Editing a nanobody against ribosomal protein uL18c

The target was large ribosomal subunit protein uL18c from Florideophyceae.

Target sequence: MRNKIKGTSVRPRFYVFRSNKHIYAQIIDDTNNTVLTSSSSISQDIKINYKVKLYGNCKISKVIGCDIANKALKKGITQVVFDRGHKLYHGRIKALAEAAREQGIKF

Starting nanobody, numbered sequentially along the chain: EVQLVESGGGLVQTGDSLRLSCAASGSGSGFTMKAWFRQAPGKQRELVARVTSSGSELYADFAKVRFTISRDTAKQTVYLQMSSLRPEDTAVYYCAVSDSRDFYWGQGTQVTVSS

Predicted starting complex, target first:
């Protein structure tokens, strides 16, 4: 079930997970056990690049969705397999995923 | 069926400019993104630039100064204006688009920049 969600080098796994305060995204090549790129609301780079609006869970989730998608595109990654872990597809997870789709990656 | 028609490639000299065009059609849901990628011999395919349906632009670092992506939304056409071309820009340039269903690639157009 959840342990069947795997990515490859060609179609890596887009893993999203959250805590009460923060949201995280990773692009993972499961065949090489490598994190290809990542983004999180804890990241100092995200805090520096966004002077305003670190509050509001859905707004930061959209920022992280855009950031991970743009990083993936710059690496030539256009298609991924979405992995939301144990969480339902709504709220912050949904906001992140839909922002990523709007940037052009497919899942 | 999604169809992509690329044009504008060719042989040019260092310092020249060139404009690539890609007309996209056939998506019932409309396109969320249009982009240019390139692949030089022996190298991995890499992003050049992308524009979303809302107009958000993303450029690779090598493209930020010398290349401009633009679009004509009425014609569903995306352009890549390339300036100050160098031999290292020699590659096959691919138009790419996405919609709600899939990600689609053009056949590619060759750009060759001679010394």
């Amino acid at each position: 079930m959840r342990n069947k969600i795997k990515g490859t080098s060609v179609r890596p796994r887009f893993y999203v997970f959250r805590s009460n305060k923060h949201i995280y995204a990773q692009i993972i090549d499961d065949t090489n056990n490598t994190v290809l790129t990542s983004s999180s609301s804890i990241s100092q780079d995200i805090k520096i690049n966004y002077k305003v609006k670190l509050y509001g869970n859905c707004k930061i989730s959209k920022v992280i969705g855009c950031d991970i998608a743009n990083k993936a595109l710059k690496k030539g990654i256009t298609q991924v397999v979405f992995d939301r872990g144990h969480k339902l597809y709504h709220g912050r997870i949904k906001a992140l995923a839909e922002a990523a789709r709007e940037q052009g990656i497919k899942f | 069926e999604v169809q992509l028609v690329e044009s504008g490639g060719g042989l040019v000299q260092t310092g020249d400019s060139l404009r690539l065009s890609c007309a996209a059609s056939g998506s019932g849901s409309g396109f969320t993104m249009k982009a240019w990628f390139r692949q030089a011999p022996g190298k991995q395919r890499e992003l050049v630039a992308r524009v979303t349906s809302s107009g958000s632009e993303l450029y690779a670092d090598f493209a930020k100064v010398r290349f401009t992506i633009s679009r004509d939304t009425a014609k569903q056409t995306v352009y890549l204006q390339m300036s100050s071309l160098r031999p290292e820009d020699t590659a096959v340039y691919y138009c790419a688009v996405s919609d709600s269903r899939d990600f689609y690639w053009g056949q590619g157009t060759q750009v060759t920049v001679s010394s």

Every structure and effect on binding described here was computed rather than measured.

The first step was p.Leu58Ile + p.Tyr59Gly in the binder's CDR2. Leu58 rested against target Asn70, Leu73 and Lys74, while Tyr59 only grazed Lys74. In the predictions, the variant looked like a worse binder than the starting design, which remained the baseline. Ile58 and Gly59 met the same target residues, so the contacts neither explained the loss nor singled out either edit.

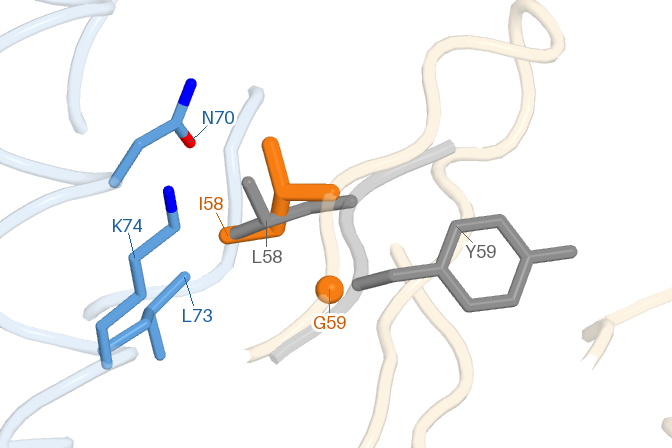
The edits p.Leu58Ile + p.Tyr59Gly, with old side chains in gray, new ones in orange and target Asn70, Leu73 and Lys74 in blue. Only one of the repeated predictions is pictured each time, with dashes for its possible hydrogen bonds; the text counts only contacts that most of the models share.

The second step, p.Lys34Leu, replaced a CDR1 lysine that had no lasting contact with the target. Relative to the baseline, the variant was predicted to bind about the same, and it was not kept. Leucine did not engage the target either.

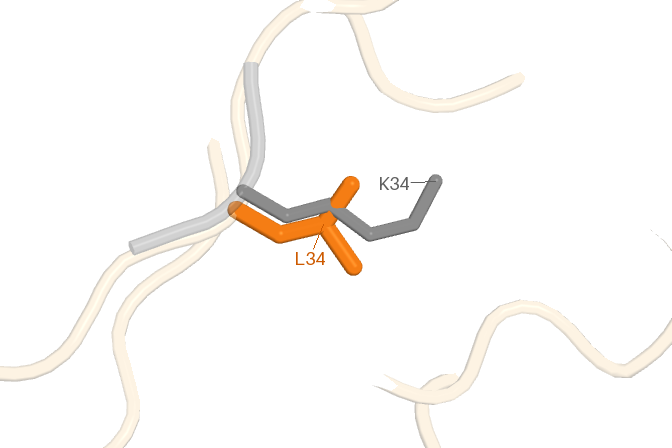
The edit p.Lys34Leu, with no target residue near enough to draw.

The third step, p.Gly30Ser, changed another CDR1 residue without a steady target partner. With this edit included, the binder was expected to track the baseline closely, and glycine stayed. The added hydroxyl found no lasting target contact, which probably explained the indifference.

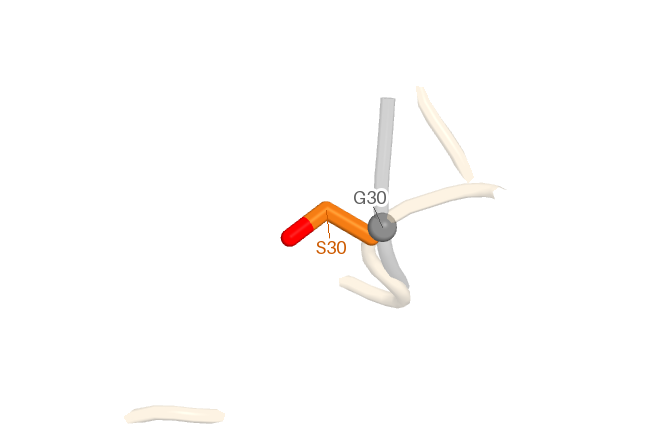
The edit p.Gly30Ser, with no target residue close enough to show.

The fourth step, p.Thr52Lys, replaced a CDR2 threonine that lay against target Gln103. Introducing it raised predicted binding, and the variant became the baseline. Lys52 formed a salt bridge with target Glu102 and a hydrogen bond to its backbone. Reaching this acidic residue with a long, positive side chain apparently outweighed the loss of binder Arg50's hydrogen bonds to target Asn70 and the Gln103 backbone.

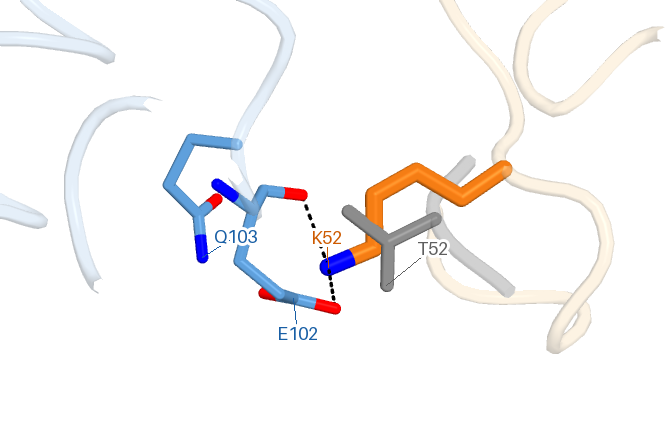
The edit p.Thr52Lys beside target Glu102 and Gln103.

The fifth step, p.Tyr59Glu, exchanged the tyrosine that brushed target Lys74. It appeared to improve modelled binding and was carried forward. Glu59 also only brushed Lys74. Opposite charges can attract at a distance, but no salt bridge appeared, and the contacts left the gain unexplained.

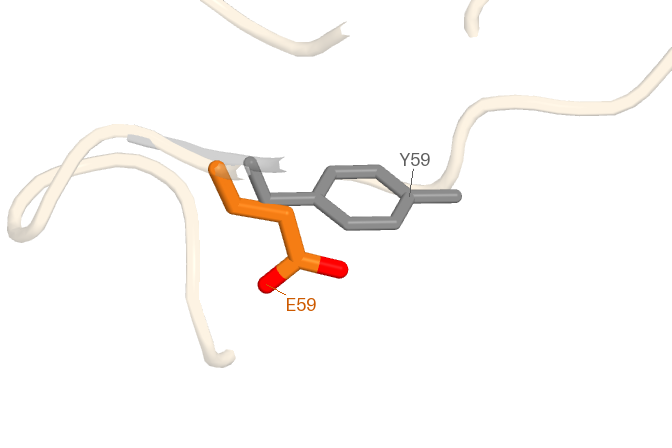
The edit p.Tyr59Glu, with no target residue within drawing range.

The sixth step, p.Ser98Lys, changed a CDR3 serine in faint contact with target Lys106. The modelled variant looked like a weaker binder than the baseline and was dropped. Lys98 leaned on target Gly104, and binder Asp102 gained a salt bridge to target Lys106. However, binder Asp99 lost its backbone hydrogen bond to that lysine, and binder Lys64 came near the like-charged target Lys74. The longer side chain may have disturbed how the loop sat.

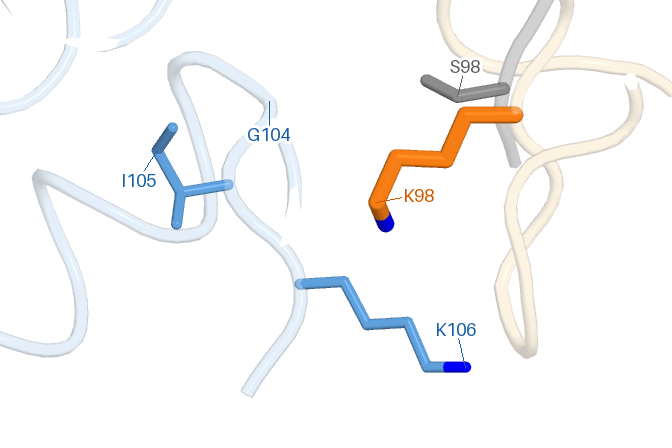
The edit p.Ser98Lys beside target Gly104, Ile105 and Lys106.

The seventh step, p.Met33Ile, replaced a CDR1 methionine that skimmed target Gln103 and Gly104. Relative to the baseline, predicted binding was about the same, and methionine stayed. Isoleucine skimmed those residues and target Glu102, suggesting that one marginal contact had replaced another.

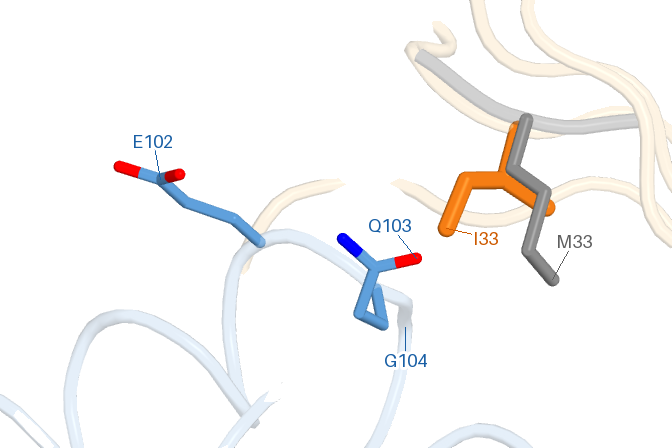
The edit p.Met33Ile beside target Glu102, Gln103 and Gly104.

The eighth step was p.Glu59Lys + p.Phe103Tyr. Glu59 grazed target Lys74, and Phe103 in CDR3 sat against target Thr78 and Lys106. With both edits included, the binder was expected to outbind the baseline, and both were kept. Lys59 remained peripheral. Tyr103 preserved the ring's contacts, added target Gly104 and hydrogen-bonded to its backbone. Elsewhere, binder Met33 settled against target Gln103, and binder Lys64 approached target Lys74. The tyrosine hydroxyl was a plausible contributor, but this step could not separate the two edits.

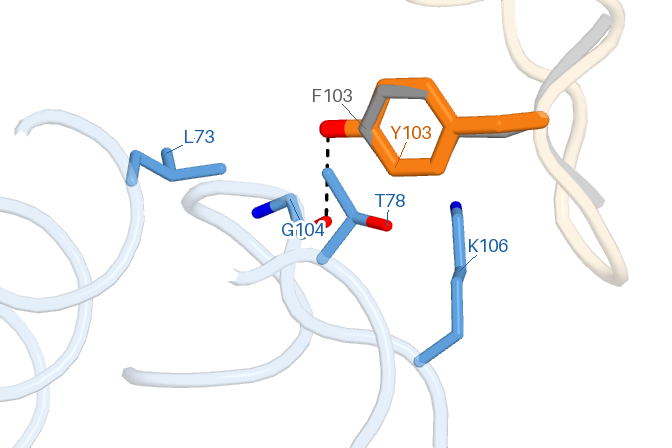
The edit p.Phe103Tyr beside target Leu73, Thr78, Gly104 and Lys106.

The ninth step was p.Ser98Asn + p.Asp99Arg in CDR3. Ser98 lightly touched target Lys106, to which the Asp99 backbone was hydrogen-bonded. Introducing the pair lowered predicted binding, so the baseline stood. Asn98 grazed target Gly104, and Arg99 held no steady contact. Binder Arg101 pressed against the target's own Arg101. That repulsion and the lost hydrogen bond may have outweighed a new salt bridge from binder Asp102 to target Lys106, though neither edit could be blamed alone.

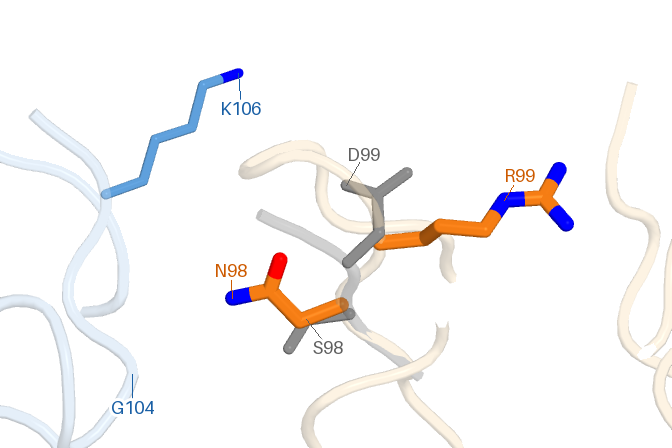
The edits p.Ser98Asn + p.Asp99Arg beside target Gly104 and Lys106.

The tenth step, p.Leu58His, replaced the leucine lying across Asn70, Leu73 and Lys74 on a target helix. It appeared to impair modelled binding severely and was rejected. His58 retained only Asn70, while binder Leu47 lost its packing against target Lys74, as did binder Met33 against target Gln103. A flat, polar ring probably fitted poorly on the nonpolar surface offered by Leu73 and the hydrocarbon stem of Lys74.

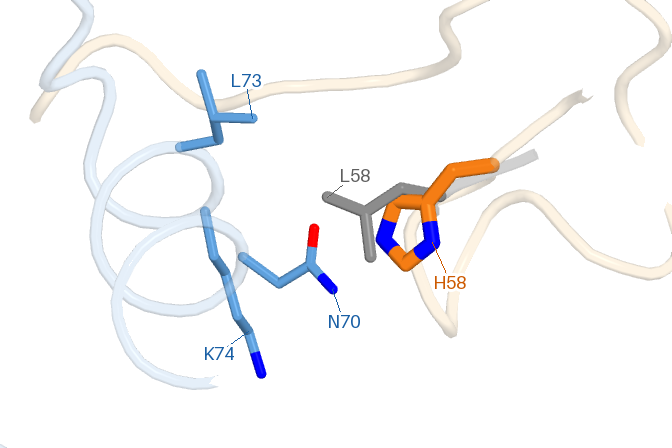
The edit p.Leu58His beside target Asn70, Leu73 and Lys74.

The eleventh step was p.Lys52Leu + p.Tyr103Ser. Lys52 paired with target Glu102, and Tyr103 covered target Thr78, Gly104 and Lys106. In the predictions, the variant looked like a far worse binder than the baseline and was discarded. Leu52 lay against target Gln103 without a salt bridge, and Ser103 scarcely reached target Thr78, Gln79 and Lys106. Losing the charge pair and losing the ring probably both mattered, in unknown proportions.

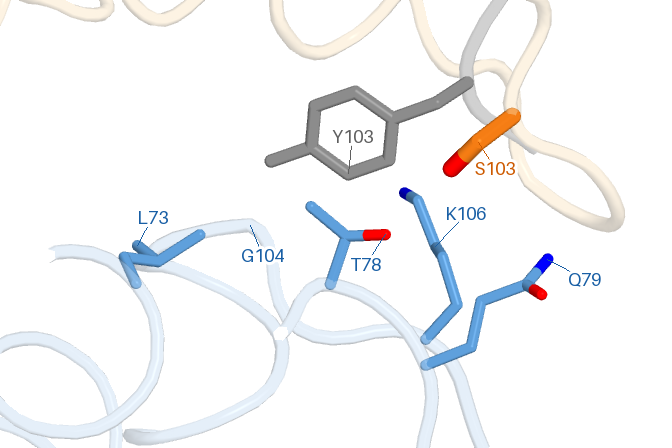
The edit p.Tyr103Ser beside target Leu73, Thr78, Gln79, Gly104 and Lys106.

The twelfth step, p.Tyr103Gln, changed only the tyrosine covering those three target residues. Relative to the baseline, the variant was predicted to bind worse, and tyrosine stayed. Gln103 still touched target Thr78 and Lys106, and it hydrogen-bonded to Thr78 and the Gly104 backbone. Despite new polar contacts elsewhere, backbone hydrogen bonds from binder Leu47 to target Lys74 and from binder Asp99 to target Lys106 disappeared. A flexible amide seemingly could not replace a broad ring.

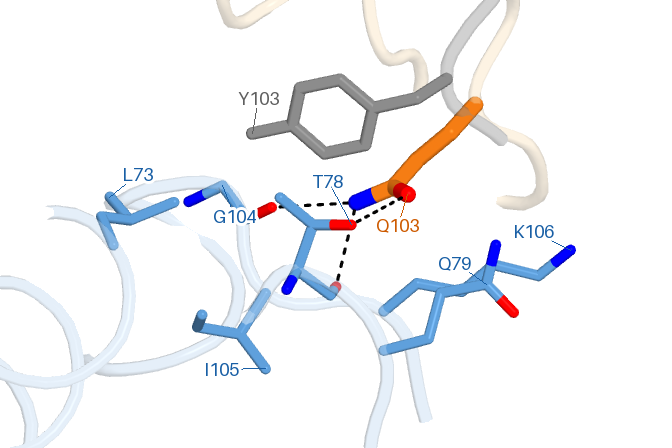
The edit p.Tyr103Gln among target residues including Thr78, Gly104 and Lys106.

The thirteenth step, p.Ser98Ala, removed the hydroxyl from the serine that grazed target Lys106. With alanine in place, the binder was expected to roughly match the baseline, which was retained. Ala98 made the same light contact, suggesting that small size mattered more than the hydroxyl.

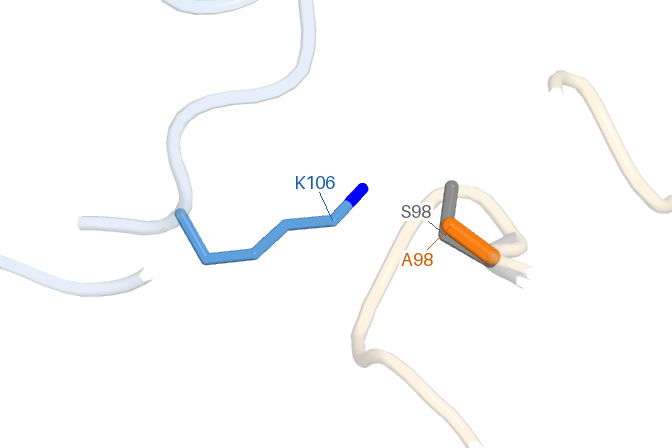
The edit p.Ser98Ala beside target Lys106.

The fourteenth step, p.Tyr103His, swapped the ring resting on target Thr78, Gly104 and Lys106. Introducing it lowered computed binding, and it was set aside. His103 hydrogen-bonded to the target backbone at Thr78 and Gly104 but packed against only Thr78 and Lys106. The smaller, more polar ring probably covered this patch less well.

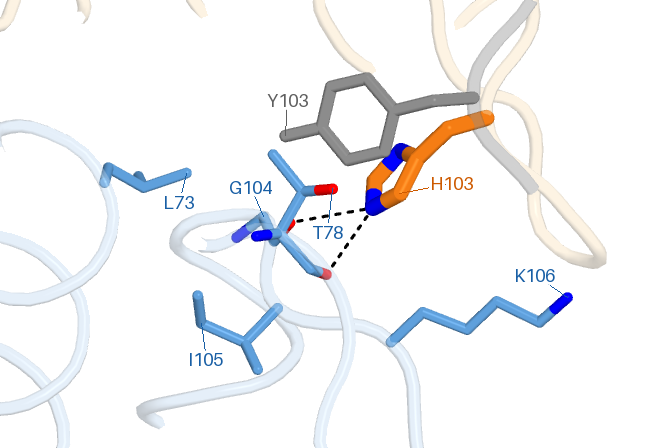
The edit p.Tyr103His among target residues including Thr78, Gly104 and Lys106.

The fifteenth step, p.Tyr103Trp, again replaced the tyrosine on that target patch. It appeared to have little effect on predicted binding and was not adopted. Trp103 lay against target Thr78 and Lys106 and kept the hydrogen bond to the Gly104 backbone. Like histidine, it lost the packing against Gly104, but its larger surface may have compensated.

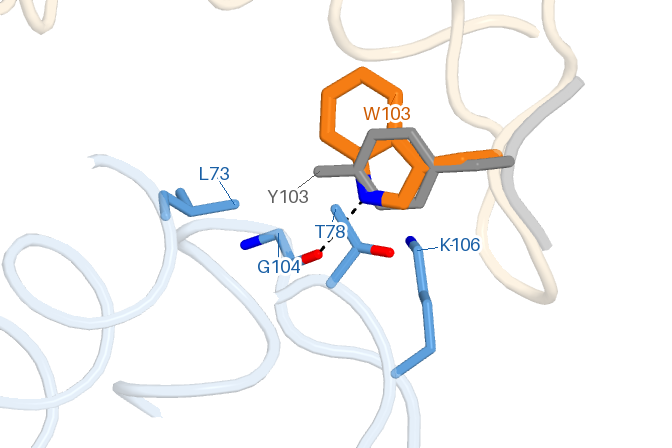
The edit p.Tyr103Trp beside target Leu73, Thr78, Gly104 and Lys106.

The sixteenth step, p.Lys59Asn, neutralized the CDR2 lysine that skimmed target Lys74. The modelled variant looked like neither a better nor a worse binder than the baseline, so lysine stayed. Asn59 was equally peripheral, suggesting that a positive charge was not needed there.

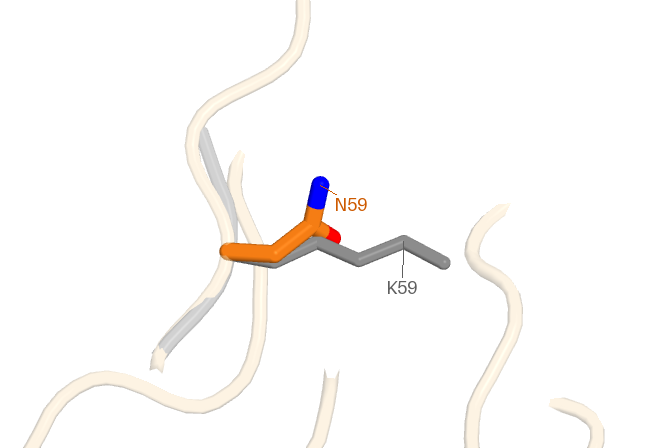
The edit p.Lys59Asn, with no target residue near enough to show.

The best design carried p.Thr52Lys + p.Tyr59Lys + p.Phe103Tyr. It was predicted to bind far better than the starting nanobody, and its interface was modelled with confidence.

Final sequence: EVQLVESGGGLVQTGDSLRLSCAASGSGSGFTMKAWFRQAPGKQRELVARVKSSGSELKADFAKVRFTISRDTAKQTVYLQMSSLRPEDTAVYYCAVSDSRDYYWGQGTQVTVSS

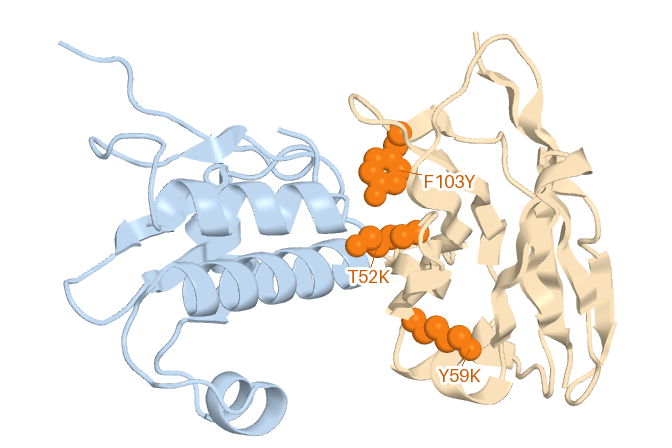
The whole final complex, with the target in pale blue, the binder in pale orange and side chains that differ from the start as orange spheres.

Overall, the predictions favored three features in the binder. The first was leucine at position 58, which joined framework Leu47 in covering target Leu73 and Lys74. The second was a long, positive side chain at 52, reaching target Glu102. The third was a large aromatic hydrogen-bond donor at 103, either tyrosine or tryptophan, lying on target Thr78 and Lys106 and bonding to the Gly104 backbone. Binder Phe37 and Trp105 also rested on target Thr78, and binder Arg50 bonded to target Gln103, though none of these was edited.

The predictions tolerated the substitutions tried at binder positions 30, 33 and 34, and showed no clear charge preference at 59. They disfavored histidine at 58, smaller polar residues at 103 and a long side chain at 98. Variants that lost the backbone hydrogen bond from binder Asp99 to target Lys106 were also predicted to bind worse, even when they gained a salt bridge nearby.